The binder covered a largely helical surface of its target, an Actinomycetota protein containing an RNA polymerase sigma factor 70 region 4 type 2 domain. Arginines were scattered across this surface among polar side chains and a few hydrophobic ones, and the 90-residue minibinder met them with its first and second helices. All structures and binding effects described here were computed, so experiments might show something different.

Target sequence: MQADDEQAFTRFVKETEPRLSYALAAAYGPEVGAEATADALGYAWENWDRVRTMENPAGYLYRVAQSRSRAYRRPRRLFPSVAPGDTPEVEPGLPVALENLTRNQRVAVVLIHAMGWTEVEAAGFLGVSRSTVRTHAERGLSRLRAALEVTVDA

Starting binder sequence: MELDINKKFKNLEEAKKYVNKKLDEADEFVESLYDDLGLDEDPSYYLDQIDAIRFKLNNGDIDLNQIPKLMKKLHKFIKKLKKIKKILKQ

Structure prediction before any mutation:
Amino acid sequence: MQADDEQAFTRFVKETEPRLSYALAAAYGPEVGAEATADALGYAWENWDRVRTMENPAGYLYRVAQSRSRAYRRPRRLFPSVAPGDTPEVEPGLPVALENLTRNQRVAVVLIHAMGWTEVEAAGFLGVSRSTVRTHAERGLSRLRAALEVTVDA
Amino acid sequence: MELDINKKFKNLEEAKKYVNKKLDEADEFVESLYDDLGLDEDPSYYLDQIDAIRFKLNNGDIDLNQIPKLMKKLHKFIKKLKKIKKILKQ
Repeated sequence: MQADDEQAFTRFVKETEPRLSYALAAAYGPEVGAEATADALGYAWENWDRVRTMENPAGYLYRVAQSRSRAYRRPRRLFPSVAPGDTPEVEPGLPVALENLTRNQRVAVVLIHAMGWTEVEAAGFLGVSRSTVRTHAERGLSRLRAALEVTVDA
Repeated sequence: MELDINKKFKNLEEAKKYVNKKLDEADEFVESLYDDLGLDEDPSYYLDQIDAIRFKLNNGDIDLNQIPKLMKKLHKFIKKLKKIKKILKQ
């Protein structure tokens, strides 16, 4: 691998790692998500000649991470119900409510509504149609609102 | 959601377009099954199977000759989902 390739890979990692990390943490929780992200980026290094030619290498690596992480994923709480040091921006009931979404709903909600991605960006990354992502986000938000019970004193 | 298991394709691109559309429909079927029927079961098992087919189709270096096998696999999966839905509506 030439020096120019290593610079291109480093730039790719800087642009891609945050996106992979957020998506995989939303899908599988922070611990599995972090391991899956690192594994996918290691795969990208070993296969850089191929990965660099792809139209959507970040989306490809997300799918690689999903496939490879099956070996170590387990049923467990994806978000702590009580976690010292949680960010002050996270509602106390939100981690439980997010766990109760389907994986696809949770990923769509986090990418679009927490991270500000467009439906087109999320769809391209996830490898599904825009209408599919919209449906997942809409259903996910509906379930979150119901679970969190927006209270209006009357 | 219907899959034409006997559909013939001119080339791999046509095949991928058709099968990806059906995979999206299967994805939505699994999601609606769990949303609409209030199942306690985690849908991840079924979603992972759809993801595996999608990955092989789009990233697995397949050729046109392999498409019938993938469609057969997807067809069996869809039949299973429809049977589950029928049982749960009783």

The first round made Ser44Asp in the binder's second helix, and provided it was present, the predicted hold on the target tightened greatly. Serine had only grazed the target's Arg103. Aspartate rested against that residue, hydrogen-bonded to its backbone and formed a salt bridge with the target's Arg106, suggesting a site well suited to a short carboxylate. The binder's Tyr34 also gained contacts, and the change was kept.

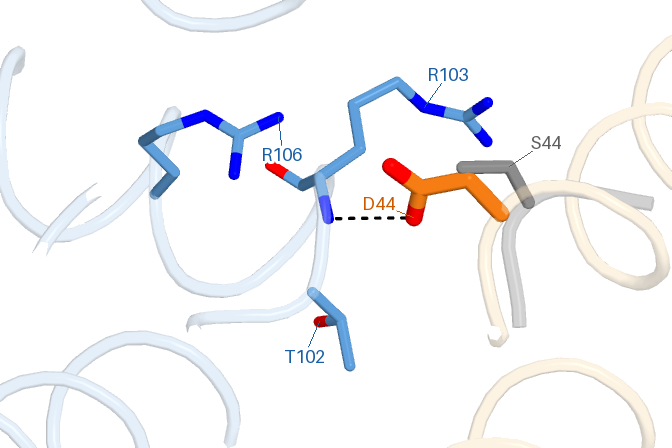
Ser44Asp is shown near Thr102, Arg103 and Arg106, with the old side chain gray, the new one orange and target residues blue. Each close-up shows one of several predicted models, with close polar atoms joined by dashes; the description keeps to bonds found in a majority of the models.

As long as the next change, Asp35Asn in the first helix, was included, the binder was predicted to underperform the best design so far. Aspartate had hydrogen-bonded to the target's Gln105 and paired with Arg139 and Arg143, whereas asparagine engaged only Arg143. The side chains are similar in size, which pointed to the lost charge as the cause. Asp35 stayed.

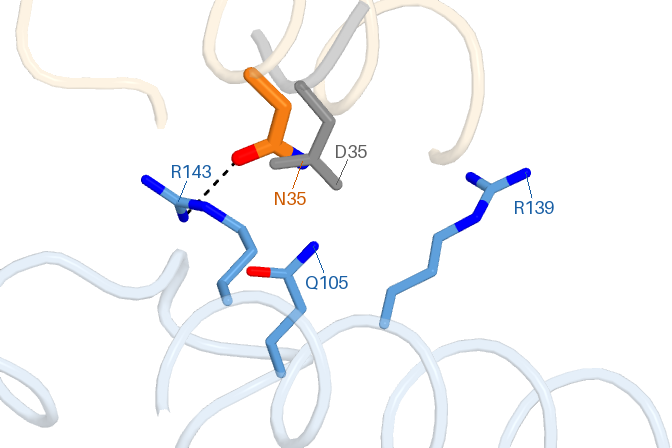
Asp35Asn is shown with the target's Gln105, Arg139 and Arg143.

Where Asp51Tyr was made in the second helix, modelled affinity fell sharply. Salt bridges to the target's Arg63 and Arg103 and a hydrogen bond to Gln66 gave way to a ring lying against Arg63 and Gly127. Packing was apparently a poor substitute for a negative charge between arginines, and the change was dropped.

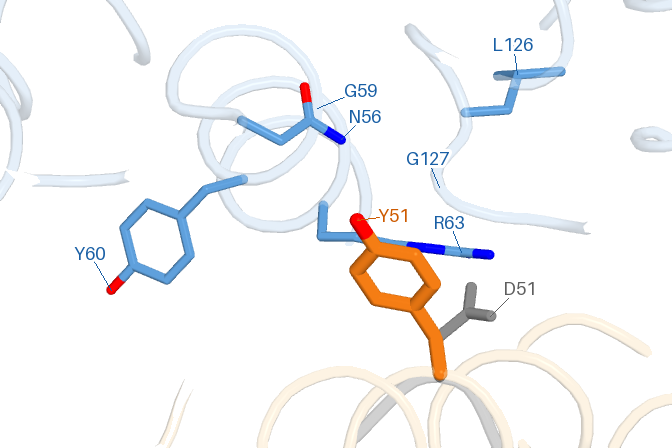
Asp51Tyr is shown near the target's Tyr60, Arg63 and Gly127, with the old binder laid onto the new pose.

With Ser32Glu in the first helix, recognition of the target was predicted to improve, and the change was carried forward. Like serine, glutamate only brushed the target's Arg139, so direct contact did not explain the gain. Longer-range attraction may have helped, as may new packing of the binder's Asp24 against the target's Val128 and Thr132.

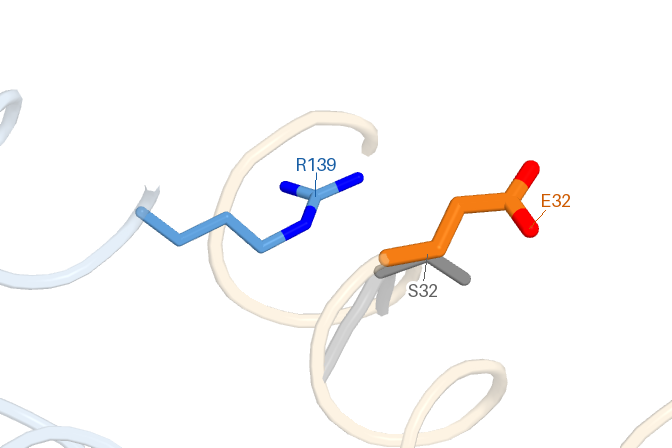
Ser32Glu is shown beside the target's Arg139.

The Asp27Tyr round, also in the first helix, left predicted affinity greatly diminished. Aspartate had lain just within reach of the target's Asn104 and His136. The variant could not be placed reliably on the target, so no contacts were available to explain the loss. Asp27 was retained.

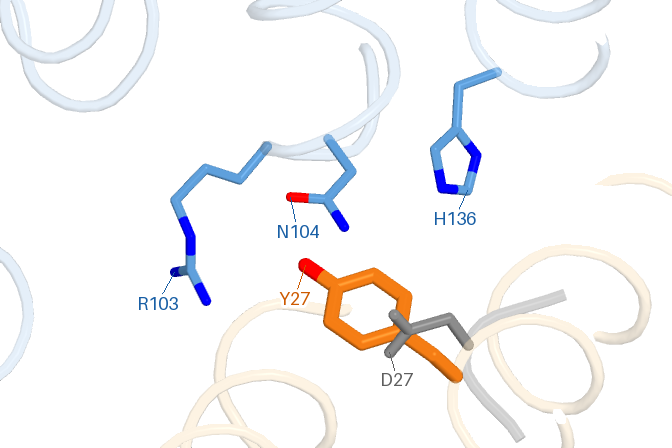
Asp27Tyr is shown with the target's Arg103, Asn104 and His136.

Once Asp24Gln was present, a helical turn earlier, the binder's computed hold loosened. Aspartate had sat against the target's Val128 and Thr132, while glutamine merely skimmed Ser129 and Thr132. The longer, neutral side chain seemed to fit this spot less well and was set aside.

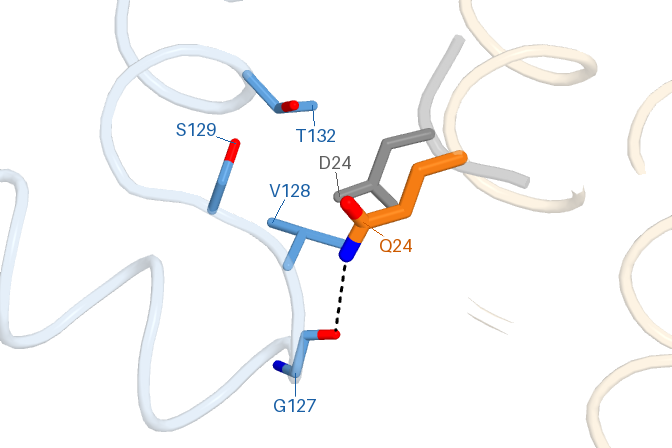
Asp24Gln is shown with the target's Val128, Ser129 and Thr132.

With Arg54Tyr included in the second helix, the binder was expected to bind less well than the best design so far. Arginine had stood close to the like charge of the target's Arg63, and tyrosine packed against that residue instead. The exchange looked favorable locally, but the salt bridge from the binder's Asp44 to the target's Arg106 disappeared, perhaps outweighing any relief. Arg54 stayed.

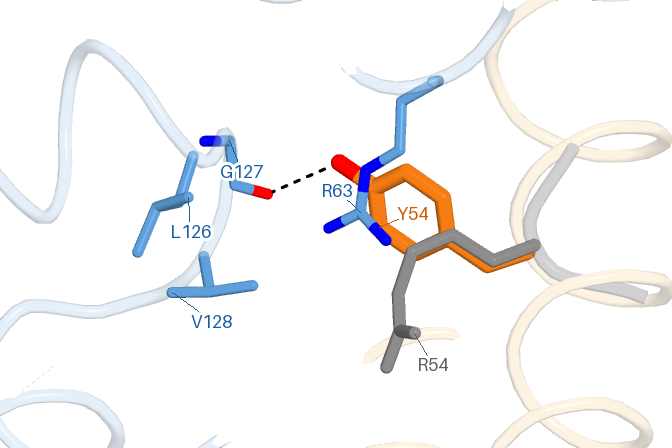
Arg54Tyr is shown with the target's Arg63, Leu126, Gly127 and Val128.

Where Tyr34Ser was made in the first helix, predicted affinity slipped. Tyrosine had hydrogen-bonded to the backbone of the target's Asn100 and leaned on Thr102 and Arg143, which serine scarcely reached. The ring probably both supplied a packing surface and carried the hydroxyl out to its partner. Tyr34 was kept.

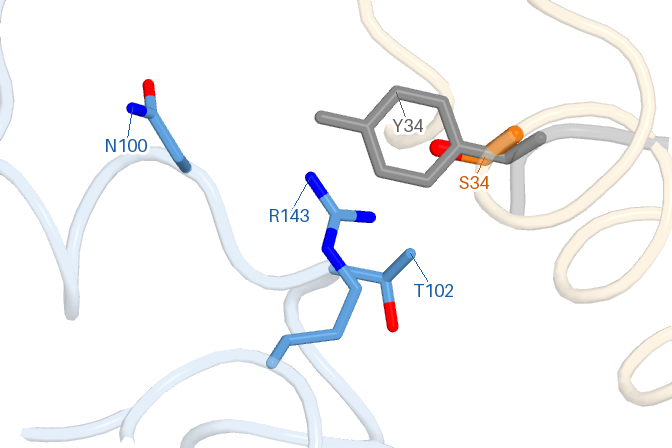
Tyr34Ser is shown with the target's Asn100, Thr102 and Arg143.

When Asp24His was tried in the same helix, modelled recognition deteriorated. Histidine gave up aspartate's packing against the target's Val128 and Thr132 and found no lasting partner. Together with the glutamine result, this suggested a preference for small size, negative charge or both, and aspartate remained.

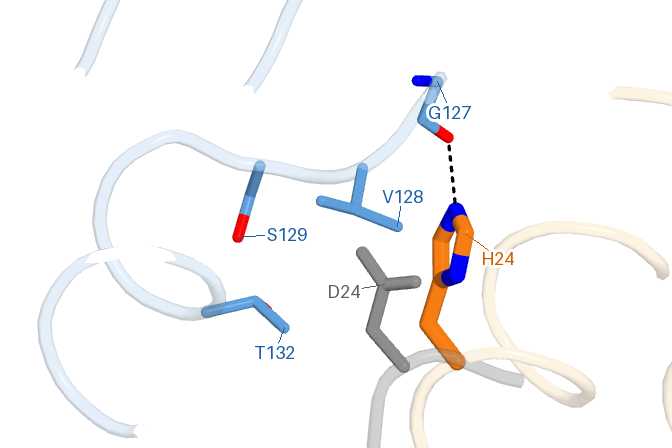
Asp24His is shown with the target's Val128, Ser129 and Thr132.

The Arg54Lys round left computed affinity below that of the best design so far, and the change was discarded. Lysine avoided arginine's close approach to the target's Arg63 but made no stable contact, while the binder's Asp24 and Glu31 lost interactions. As with tyrosine, easing an apparent repulsion had not helped, and the local contacts left arginine's advantage unexplained.

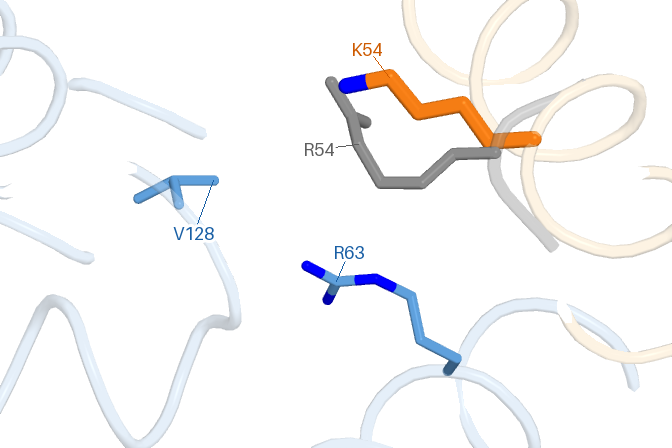
Arg54Lys is shown with the target's Arg63 and Val128.

Provided Asn59Tyr was present, late in the second helix, the predicted hold tightened. Asparagine had touched the target's Tyr60 and hydrogen-bonded to its backbone. Tyrosine kept only the packing, so a broader aromatic surface plausibly more than repaid the lost bond. The change joined Asp44 and Glu32 in the best design so far.

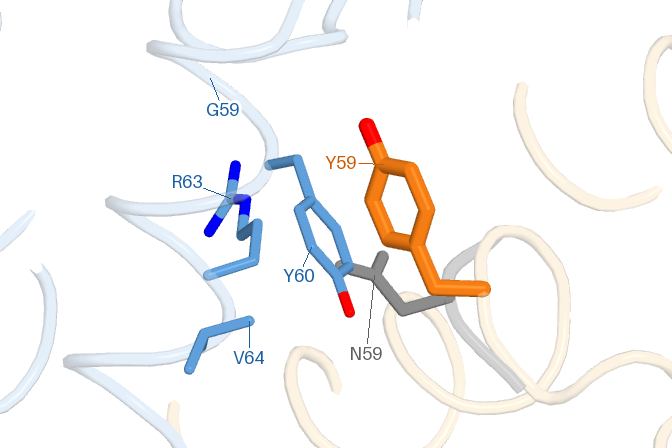
Asn59Tyr is shown with the target's Gly59, Tyr60, Arg63 and Val64.

As long as Asp44Phe was included, the binder was predicted to fall far short of that design. Phenylalanine lay against the target's Tyr28, Leu78 and Arg103, but could not reproduce aspartate's backbone hydrogen bond or its salt bridge to Arg106. The binder's Tyr34 also lost contacts. Hydrophobic packing seemed unable to replace the polar anchor, and Asp44 stayed.

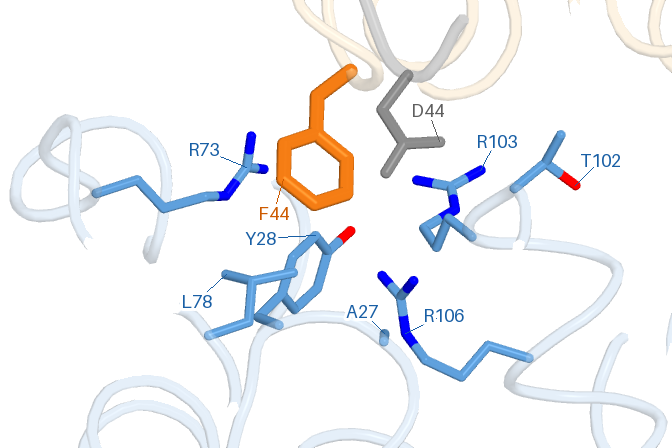
Asp44Phe is shown with the target's Tyr28, Leu78, Arg103 and Arg106.

Where Asp44Tyr was made instead, modelled affinity dropped steeply. Tyrosine packed against the target's Tyr28 and Arg103 and hydrogen-bonded to Arg106 and the backbone of Ala27, yet the salt bridge was gone. Aspartate was retained, and its lead over serine and both aromatic residues implied that a compact negative charge mattered more than added contact.

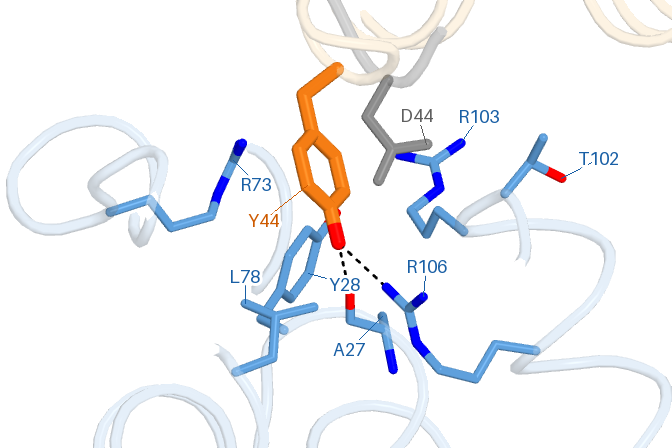
Asp44Tyr is shown with the target's Ala27, Tyr28, Arg103 and Arg106.

With Asp36Asn in the first helix, recognition was predicted to deteriorate. Aspartate's salt bridge to the target's Arg139 vanished without a steady replacement, and the binder's neighboring Asp35 lost its bridge to the same arginine. The adjacent acids may have held Arg139 in place together. The change was not kept.

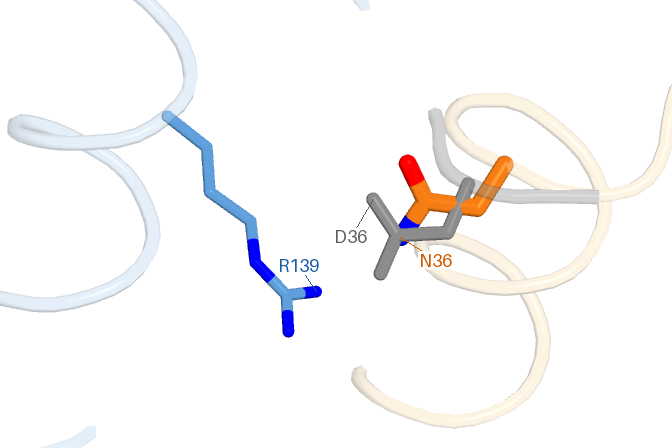
Asp36Asn is shown beside the target's Arg139.

The Leu47Phe round, in the second helix, left predicted affinity about level with the best design so far. Leucine had rested on the target's Arg103, and phenylalanine extended onto Thr102 and Asn104 as well. The site appeared to tolerate the extra bulk without rewarding it, and leucine stayed.

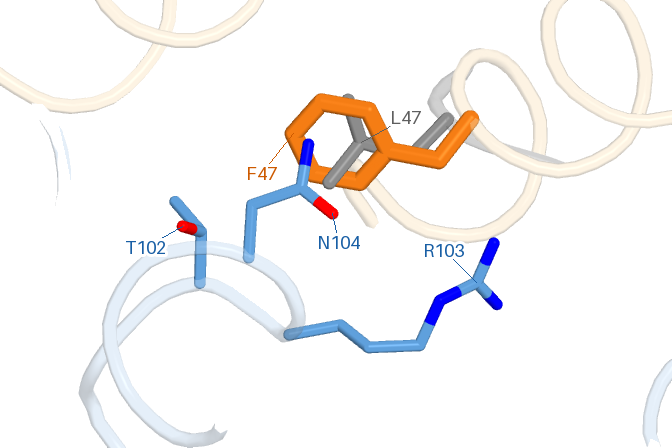
Leu47Phe is shown with the target's Thr102, Arg103 and Asn104.

When Asp35Asn was present again, now alongside Glu32 and Tyr59, the binder's computed hold loosened. Asparagine contacted the target's Arg143 but lacked aspartate's salt bridges and its hydrogen bond to Gln105. A new bridge from the binder's Glu31 to the target's Arg139 apparently did not compensate, and Asp35 remained.

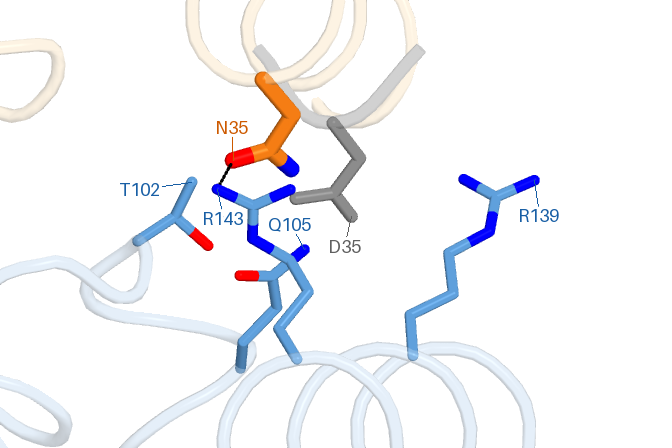
Asp35Asn is shown with the target's Thr102, Gln105, Arg139 and Arg143.

With Glu28Asp included in the first helix, the binder was expected to track the best design so far closely. Shortening the acid exchanged a hydrogen bond to the target's Thr132 for one to His136, seemingly an even trade. Glutamate was kept.

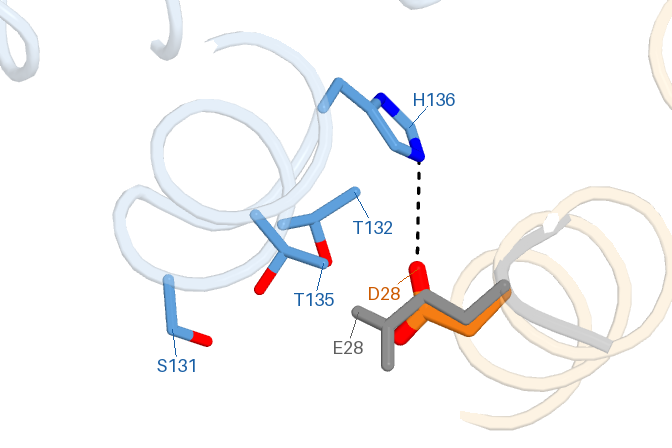
Glu28Asp is shown with the target's Ser131, Thr132, Thr135 and His136.

Where Asp61Gly was made in the loop after the second helix, predicted affinity was essentially preserved. Glycine lost the salt bridge to the target's Arg50 and formed nothing lasting in its place. That pairing may have been worth little, as is common for charges exposed to water. The change was not adopted.

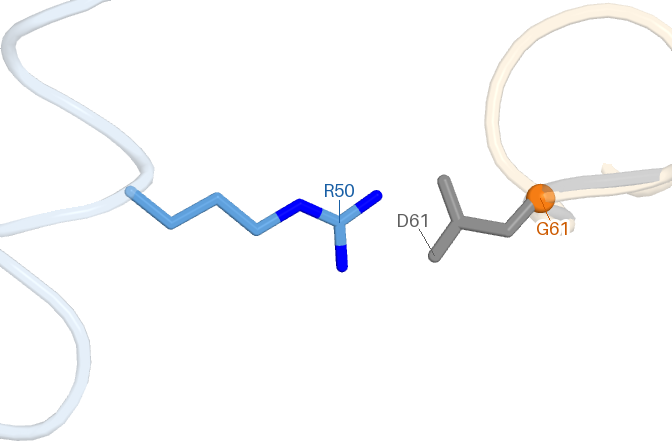
Asp61Gly is shown beside the target's Arg50.

The best design overall combined Ser32Glu, Ser44Asp and Asn59Tyr. It was predicted to bind far better than the starting binder, through a confidently modelled interface.

Final binder sequence: MELDINKKFKNLEEAKKYVNKKLDEADEFVEELYDDLGLDEDPDYYLDQIDAIRFKLNYGDIDLNQIPKLMKKLHKFIKKLKKIKKILKQ

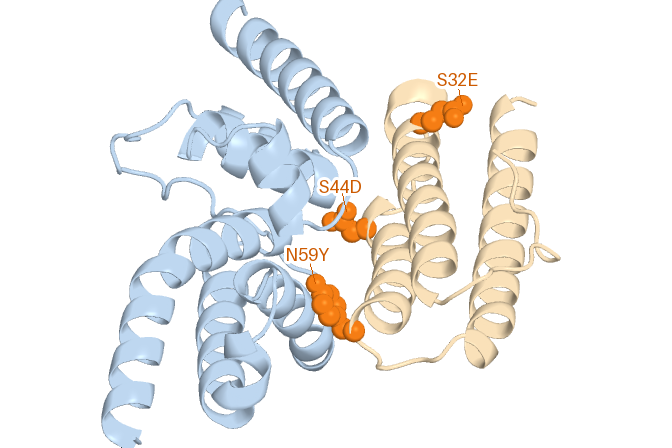
The final complex is shown with the target pale blue, the binder pale orange and the side chains that differ from the start as orange spheres.

Taken together, the predictions favored a binder that met the target's arginines with well-placed acids. Binder Asp44, facing the target's Arg106 and the Arg103 backbone, and binder Asp51, between the target's Arg63 and Arg103, appeared central. The binder's Asp35 and Asp36 added support around the target's Arg139 and Arg143, with binder Glu32 nearby. Aspartate was also preferred at binder position 24 and, for less clear reasons, arginine at 54. Tyrosine suited position 34, reaching the target's Asn100, and position 59, against the target's Tyr60.

Binder positions 28, 47 and 61 tolerated the changes tried. The predictions disfavored neutral amides at 24, 35 and 36, histidine at 24, serine at 34, and lysine or tyrosine at 54. Above all, they weighed against aromatic rings in place of the aspartates at 27, 44 and 51.